# Substitution by substitution: a minibinder for a manganese catalase

The target was a manganese-containing catalase from Eubacteriales, or possibly one domain of it. Enzymes of this family break down hydrogen peroxide.

Target sequence: MINYLYHANEPYPEIRVENKNQYYAEILMDDYAGFISEFSAVSQYMYHSLKSVKSIEYLSNMWRNISIVEMHHLDILGQLITLLGGKPIYRGSFSTSCQYWNGNFVYYGDNICNQLNADLKSEYQAIYNYENHICMIDDKYIRENLKRIILDEQIHIKYFESAIKKFC

Starting design, an 81-residue minibinder: SKEYDIYEKLADLIVLLFEYGVKEKEENGMTNDEVVSKALKEPAPEQAKEITEQLFGTDEKLYEKMSLIFNVLITGYEADK

The site was mostly helical. It included the target's nonpolar Phe39, Met46, Leu50, Ile68 and Met71, the polar Arg64, His72 and Asp75, and the aromatic loop residues Tyr90 and Trp101. The binder met it with helices 1 and 4.

Every structure and outcome here was computed by a predictive model, and none was measured. A script chose the substitutions, and each candidate was built on the running best and compared with it.

## Isoleucine 14 to lysine

Changing isoleucine 14 to lysine, in the binder's helix 1, lowered predicted affinity. Ile14 had rested against the target's Met46, whereas the lysine candidate could not be placed reliably on the target. A charged amine is probably a poor partner for that greasy side chain. The starting design stayed.

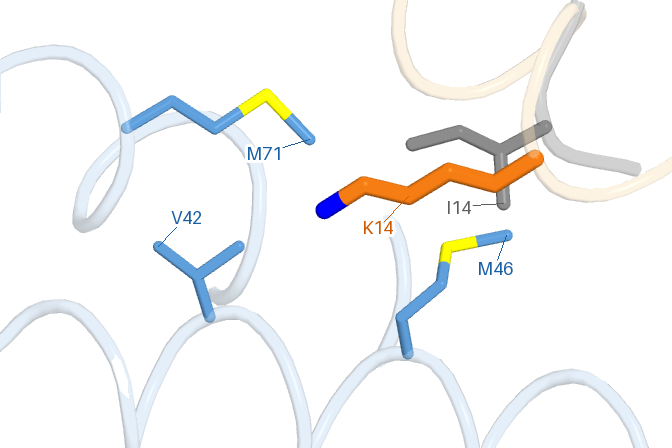
Isoleucine 14 to lysine near the target's Val42, Met46 and Met71, with the old side chain gray, the new one orange and target residues blue. Throughout, dashed lines are the polar contacts of just the one model drawn; the text counts only contacts that most of the models share.

## Leucine 10 to methionine

Leucine 10 to methionine left the prediction essentially level. Both side chains lay against the target's Met71 from helix 1. They are nonpolar and similar in size, which likely made them interchangeable here. Leucine was retained.

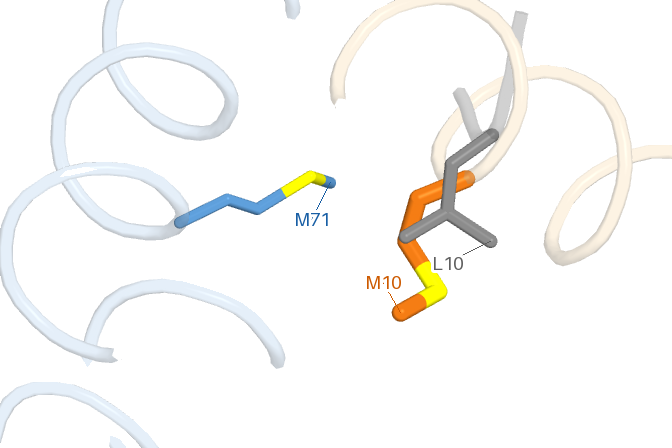
Leucine 10 to methionine beside the target's Met71.

## Serine 1 to tyrosine, valine 15 to isoleucine, leucine 73 to glutamate

This trio came out far behind in the prediction and was dropped. The binder's Ser1 had only grazed the target's Asn3, while Val15 in helix 1 met Leu50 and Leu73 in helix 4 met Tyr47. Afterwards, no dependable binding arrangement emerged. Putting a charge in place of Leu73 is a plausible cause, although the other substitutions could have contributed.

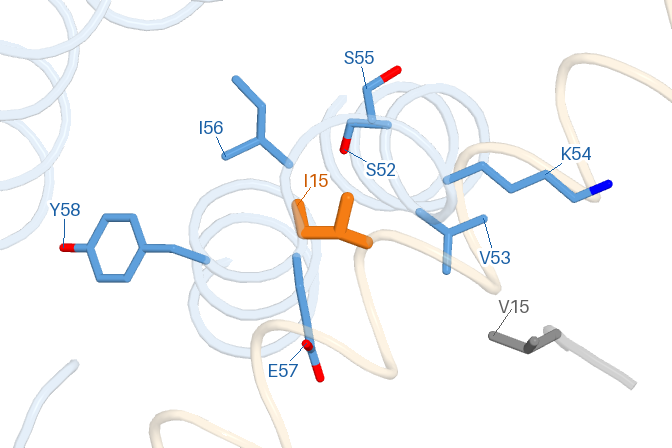
Valine 15 to isoleucine, laid onto the earlier design's pose, with target residues Ser52 through Tyr58.

## Alanine 11 to isoleucine

With alanine 11 changed to isoleucine, predicted affinity fell steeply. The small alanine in helix 1 had nestled against the target's Met46 and Ile68, and its replacement left the binder's position uncertain. Isoleucine suits nonpolar neighbors chemically, so its branched bulk was the likelier problem. Alanine stayed.

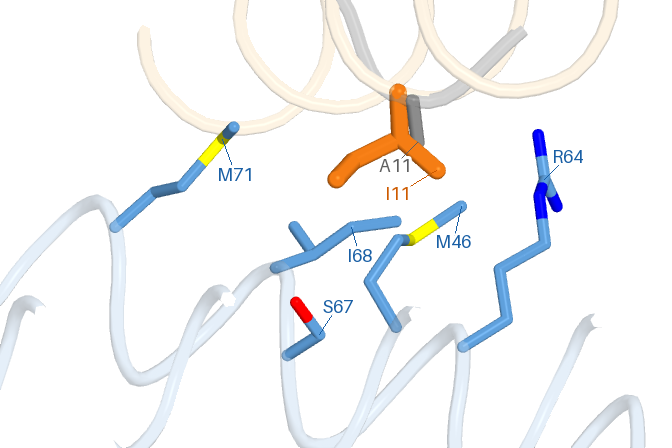
Alanine 11 to isoleucine among the target's Met46, Arg64, Ser67, Ile68 and Met71.

## Tyrosine 77 to glutamate

Tyrosine 77 to glutamate, in helix 4, was far inferior by the score and was discarded. The tyrosine had merely brushed the target's Tyr47, yet without it the model found no convincing complex. So light a contact does not explain so large a loss.

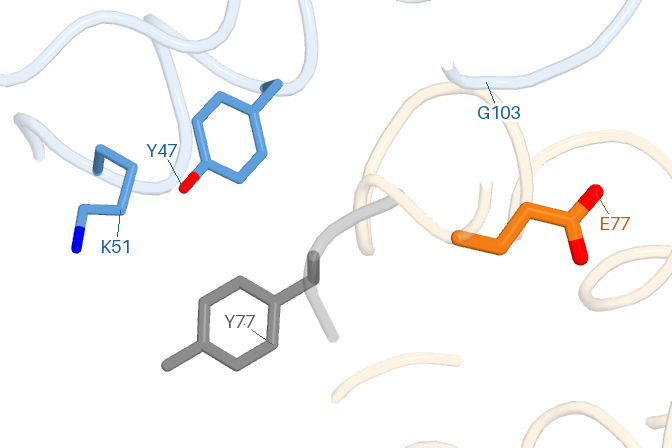
Tyrosine 77 to glutamate, overlaid on the earlier design's pose, near the target's Tyr47, Lys51 and Gly103.

## Aspartate 12 to asparagine, phenylalanine 18 to tyrosine, threonine 75 to aspartate

Together, these substitutions raised predicted affinity sharply, and the candidate became the running best. In helix 1, Asn12 made a hydrogen bond to the target's Arg64 where aspartate had formed a salt bridge, and Tyr18 kept phenylalanine's contact with Leu50. In helix 4, the binder's new Asp75 lightly touched Tyr108, where threonine had had no regular partner.

Elsewhere, the binder's Lys61 gained a hydrogen bond to the backbone of the target's Pro88 and leaned on Tyr90, while Lys65 reached Phe39. Helix 4 may have settled more snugly, but no single substitution could be credited.

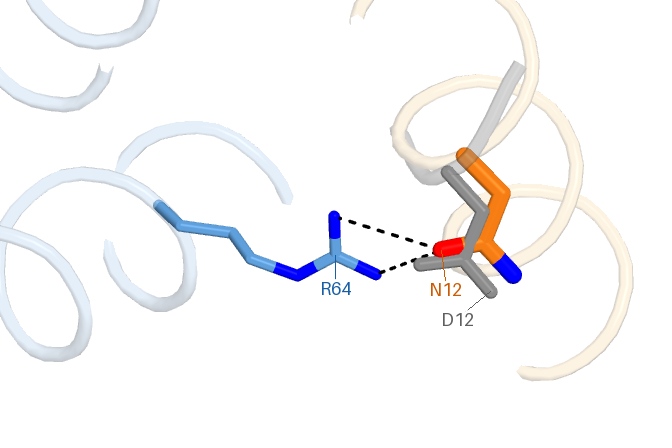
Aspartate 12 to asparagine beside the target's Arg64.

## Leucine 68 to arginine

The leucine 68 to arginine candidate finished far behind in the prediction and was set aside. From helix 4, leucine had touched the target's Phe39, Tyr90 and Trp101. Arginine kept Phe39 and Tyr90 but lost Trp101. The binder also lost Glu8's salt bridge to Arg64 and Lys61's hold on Pro88 and Tyr90, despite new contacts from Glu3 to His72 and Tyr4 to Tyr12. This aromatic cluster seemed to prefer a compact, nonpolar partner.

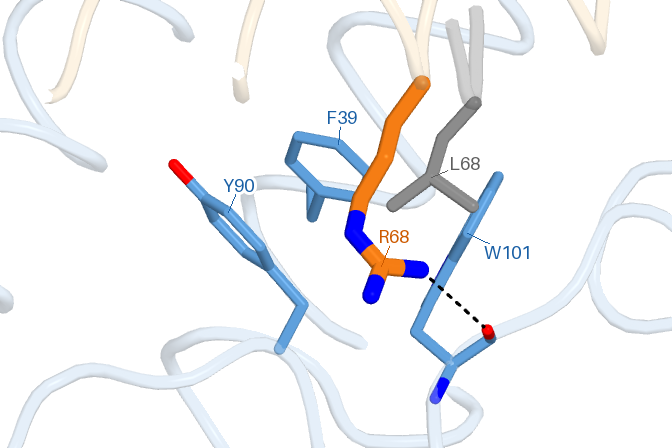
Leucine 68 to arginine against the target's Phe39, Tyr90 and Trp101.

## Glutamate 64 to glutamine

Glutamate 64 to glutamine was expected to reduce affinity greatly, so glutamate remained. In helix 4, it had lain against the target's Tyr90, which glutamine scarcely reached. The binder's Lys61 also let go of Pro88 and Tyr90, and Leu68 parted from Trp101. This stretch of helix may have shifted, though the contacts do not reveal why such a modest change would move it.

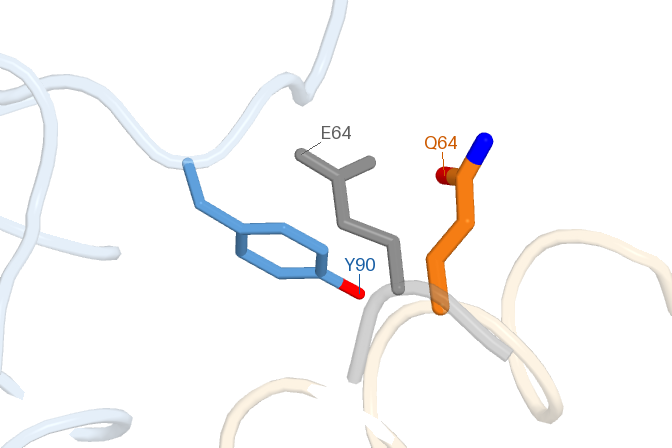
Glutamate 64 to glutamine next to the target's Tyr90.

## Glutamate 3 to phenylalanine, leucine 68 to asparagine, aspartate 80 to glutamate

Predicted affinity dropped heavily with this combination, which was not kept. The binder's Glu3 had skimmed the target's His72, Leu68 had sat among Phe39, Tyr90 and Trp101, and Asp80 had formed a salt bridge with Lys51. The candidate had no trustworthy placement. A polar residue at 68 would fit the trouble seen with arginine, but its effect was not isolated here.

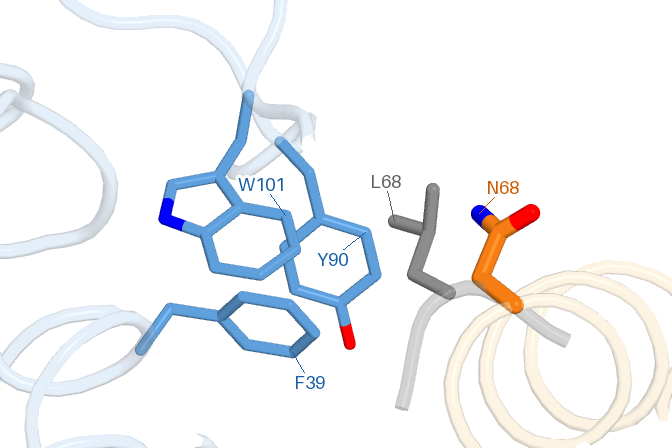
Leucine 68 to asparagine, placed on the earlier design's pose, with the target's Phe39, Tyr90 and Trp101.

## Lysine 61 to glycine

Lysine 61 to glycine made little difference to the score. Removing this helix 4 side chain erased its hydrogen bond to the target's Pro88 backbone and its contact with Tyr90, and the binder's Tyr7 slipped off Ile68. Lys61's contacts thus looked dispensable, and their loss alone probably did not explain the earlier setbacks. The running best kept lysine.

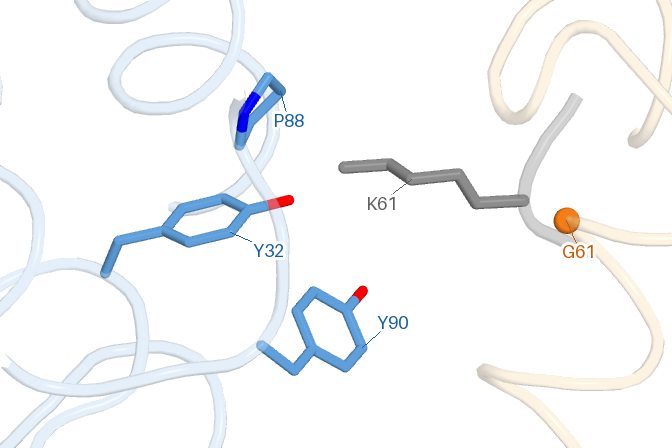
Lysine 61 to glycine near the target's Tyr32, Pro88 and Tyr90.

## Lysine 65 to phenylalanine

Changing lysine 65 to phenylalanine put the candidate far ahead in the prediction, making it the running best. Lysine had stretched from helix 4 along the target's Phe39 and Tyr90. Phenylalanine kept both and reached Leu74 as well. The binder's Leu73 also gained Met46, while Tyr7 lost Ile68. A ring probably filled this hydrophobic patch more fully, without bringing a charge into it.

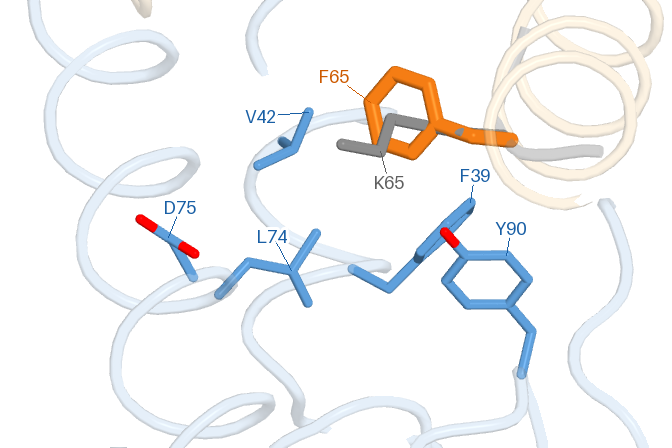
Lysine 65 to phenylalanine amid the target's Phe39, Val42, Leu74, Asp75 and Tyr90.

## Glutamate 8 to tyrosine, asparagine 12 to glutamine, phenylalanine 65 to tyrosine

These substitutions left predicted affinity about where it was and were not adopted. The binder's Tyr8 touched the target's Ile68, as glutamate had, and Tyr65 preserved the contacts with Phe39, Leu74 and Tyr90. Gln12 gave up the hydrogen bond to Arg64, and Lys61 lost one to Tyr32. Either ring appeared acceptable at 65, although offsetting effects could not be excluded.

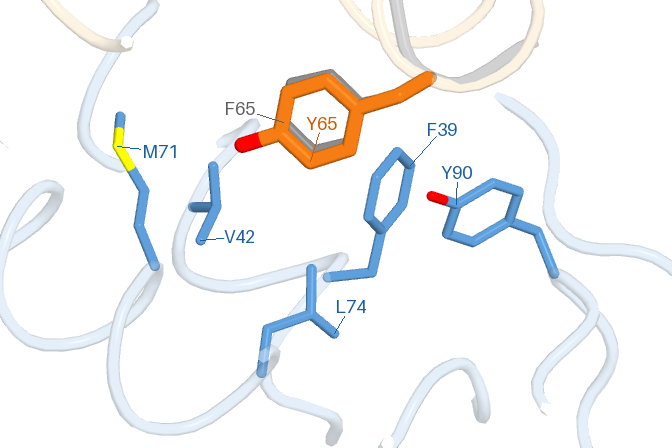
Phenylalanine 65 to tyrosine with the target's Phe39, Val42, Met71, Leu74 and Tyr90.

## Tyrosine 4 to phenylalanine, alanine 48 to valine, lysine 61 to aspartate

By the score, this candidate roughly tied with the running best, which stood. Lacking a hydroxyl, Phe4 in helix 1 lost tyrosine's hydrogen bonds to the target's Tyr12 and His72. It left Ile68 but lay against His7, Tyr12, Val69 and His72. Position 48 in helix 3 had no steady target partner before or after. Asp61 abandoned Tyr32, Pro88 and Tyr90, and the binder's Leu73 lost Met46. The missing hydrogen bonds apparently counted for little.

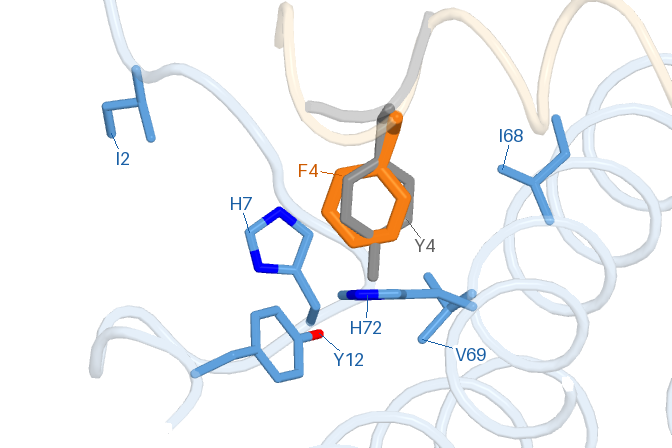
Tyrosine 4 to phenylalanine beside the target's His7, Tyr12, Ile68, Val69 and His72.

## Isoleucine 14 to tyrosine, tyrosine 18 to phenylalanine, leucine 73 to aspartate

This set was far inferior by the score and went no further. The binder's Ile14 had met the target's Met46, Tyr18 had met Leu50, and Leu73 had spanned Met46, Tyr47 and Leu50. The model could not settle on a complex afterwards. Since phenylalanine 18 had reached Leu50 in the starting design, crowding at 14 or charge at 73 seemed likelier explanations.

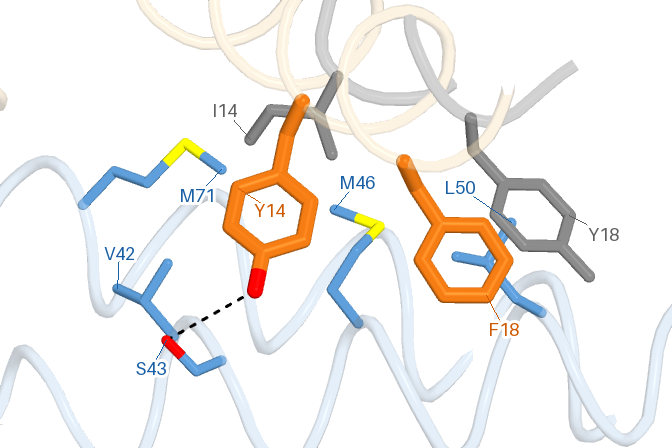
Isoleucine 14 to tyrosine and tyrosine 18 to phenylalanine, with the target's Val42, Ser43, Met46, Leu50 and Met71.

## Glutamate 3 to arginine, tyrosine 4 to glycine, glutamate 64 to valine

The prediction hardly moved, and none of these was carried forward. Gly4 surrendered all of tyrosine's contacts with the target's His7, Tyr12, Ile68, Val69 and His72. Arg3 formed a salt bridge with the target's Asp75, where glutamate had only grazed Tyr12 and His72. Val64 stayed against Tyr90, while the binder's Lys61 disengaged.

The new salt bridge may have offset the missing ring, or Tyr4 may have mattered less than it appeared to. In this setting, position 64 did not need a charge.

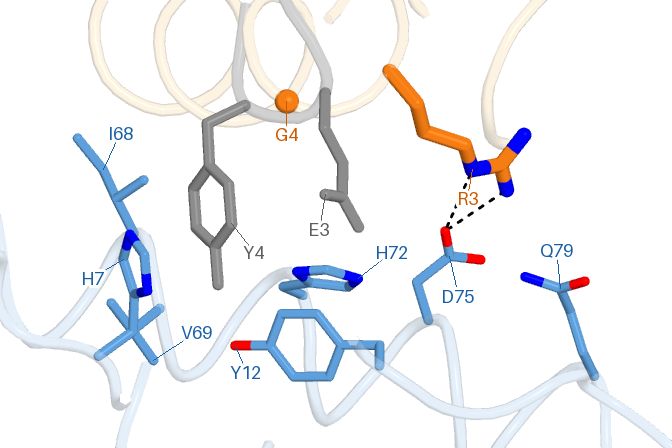
Tyrosine 4 to glycine and glutamate 3 to arginine near the target's His7, Tyr12, Ile68, Val69, His72 and Asp75.

## Asparagine 12 to aspartate

Returning asparagine 12 to aspartate had no clear effect on predicted affinity, and asparagine stayed. The hydrogen bond to the target's Arg64 became a salt bridge again. This suggested that the earlier gain owed more to the binder's Tyr18 or Asp75, although the design had changed since then.

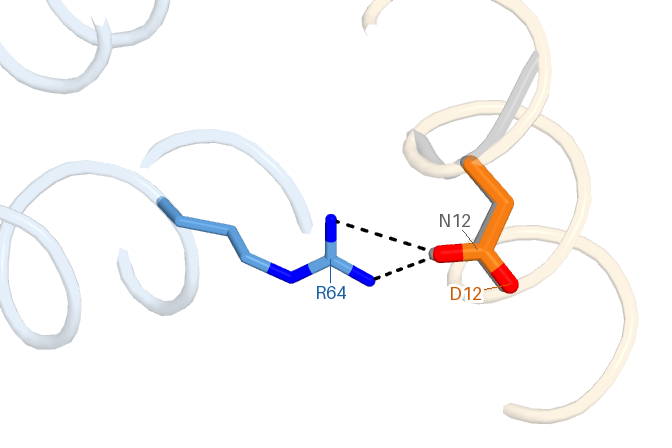
Asparagine 12 to aspartate facing the target's Arg64.

## Proline 43 to valine

Proline 43 to valine came out ahead in the prediction and was kept. Neither residue, in helix 2, made a lasting contact with the target. Elsewhere, the binder's Glu3 gained a hydrogen bond to the target's His72, and Leu73 lost Met46. Replacing proline can relax a helix backbone, so the benefit may have been indirect, but the contacts leave it unexplained.

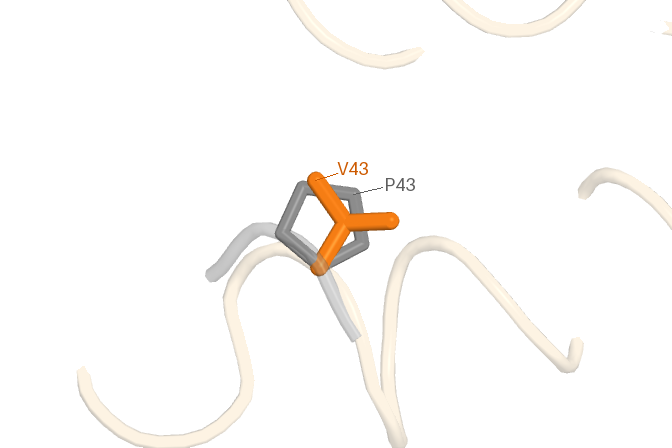
Proline 43 to valine, with no target residue close enough to be drawn.

## The final design

That candidate was the overall best, far superior to the start by the score and with a confidently modelled interface. It carried aspartate 12 to asparagine, phenylalanine 18 to tyrosine, proline 43 to valine, lysine 65 to phenylalanine and threonine 75 to aspartate.

Final sequence: SKEYDIYEKLANLIVLLYEYGVKEKEENGMTNDEVVSKALKEVAPEQAKEITEQLFGTDEKLYEFMSLIFNVLIDGYEADK

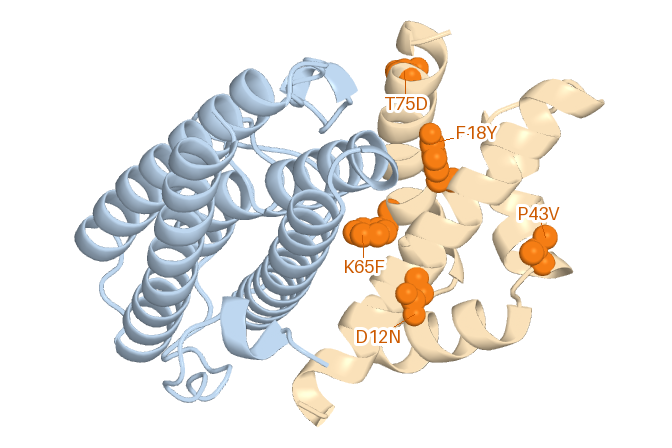
The whole final complex, with the target pale blue, the binder pale orange and side chains that differ from the start as orange spheres.

## What this target wants from a binder

The predictions favored well-fitted nonpolar side chains on helices 1 and 4. On helix 4, that meant an aromatic ring at 65 against the target's Phe39, Leu74 and Tyr90, and leucine at 68 against Phe39, Tyr90 and Trp101. Leucine at 73, facing Tyr47 and Leu50, also looked worth keeping, though it was only replaced in combinations. On helix 1, they favored a small residue at 11 beside the target's Ile68, isoleucine at 14 against Met46, and leucine or methionine at 10 against Met71. The binder's Val15 and Tyr18 covered Leu50.

Polar contacts were more negotiable. Position 12 could offer the target's Arg64 either asparagine or aspartate, and the binder's Lys61 could be removed at little predicted cost. Away from the interface, valine was preferred to proline at 43.

The predictions argued against bulk at 11, charged or polar residues at 14, 68 and probably 73, glutamine at 64 and glutamate at 77.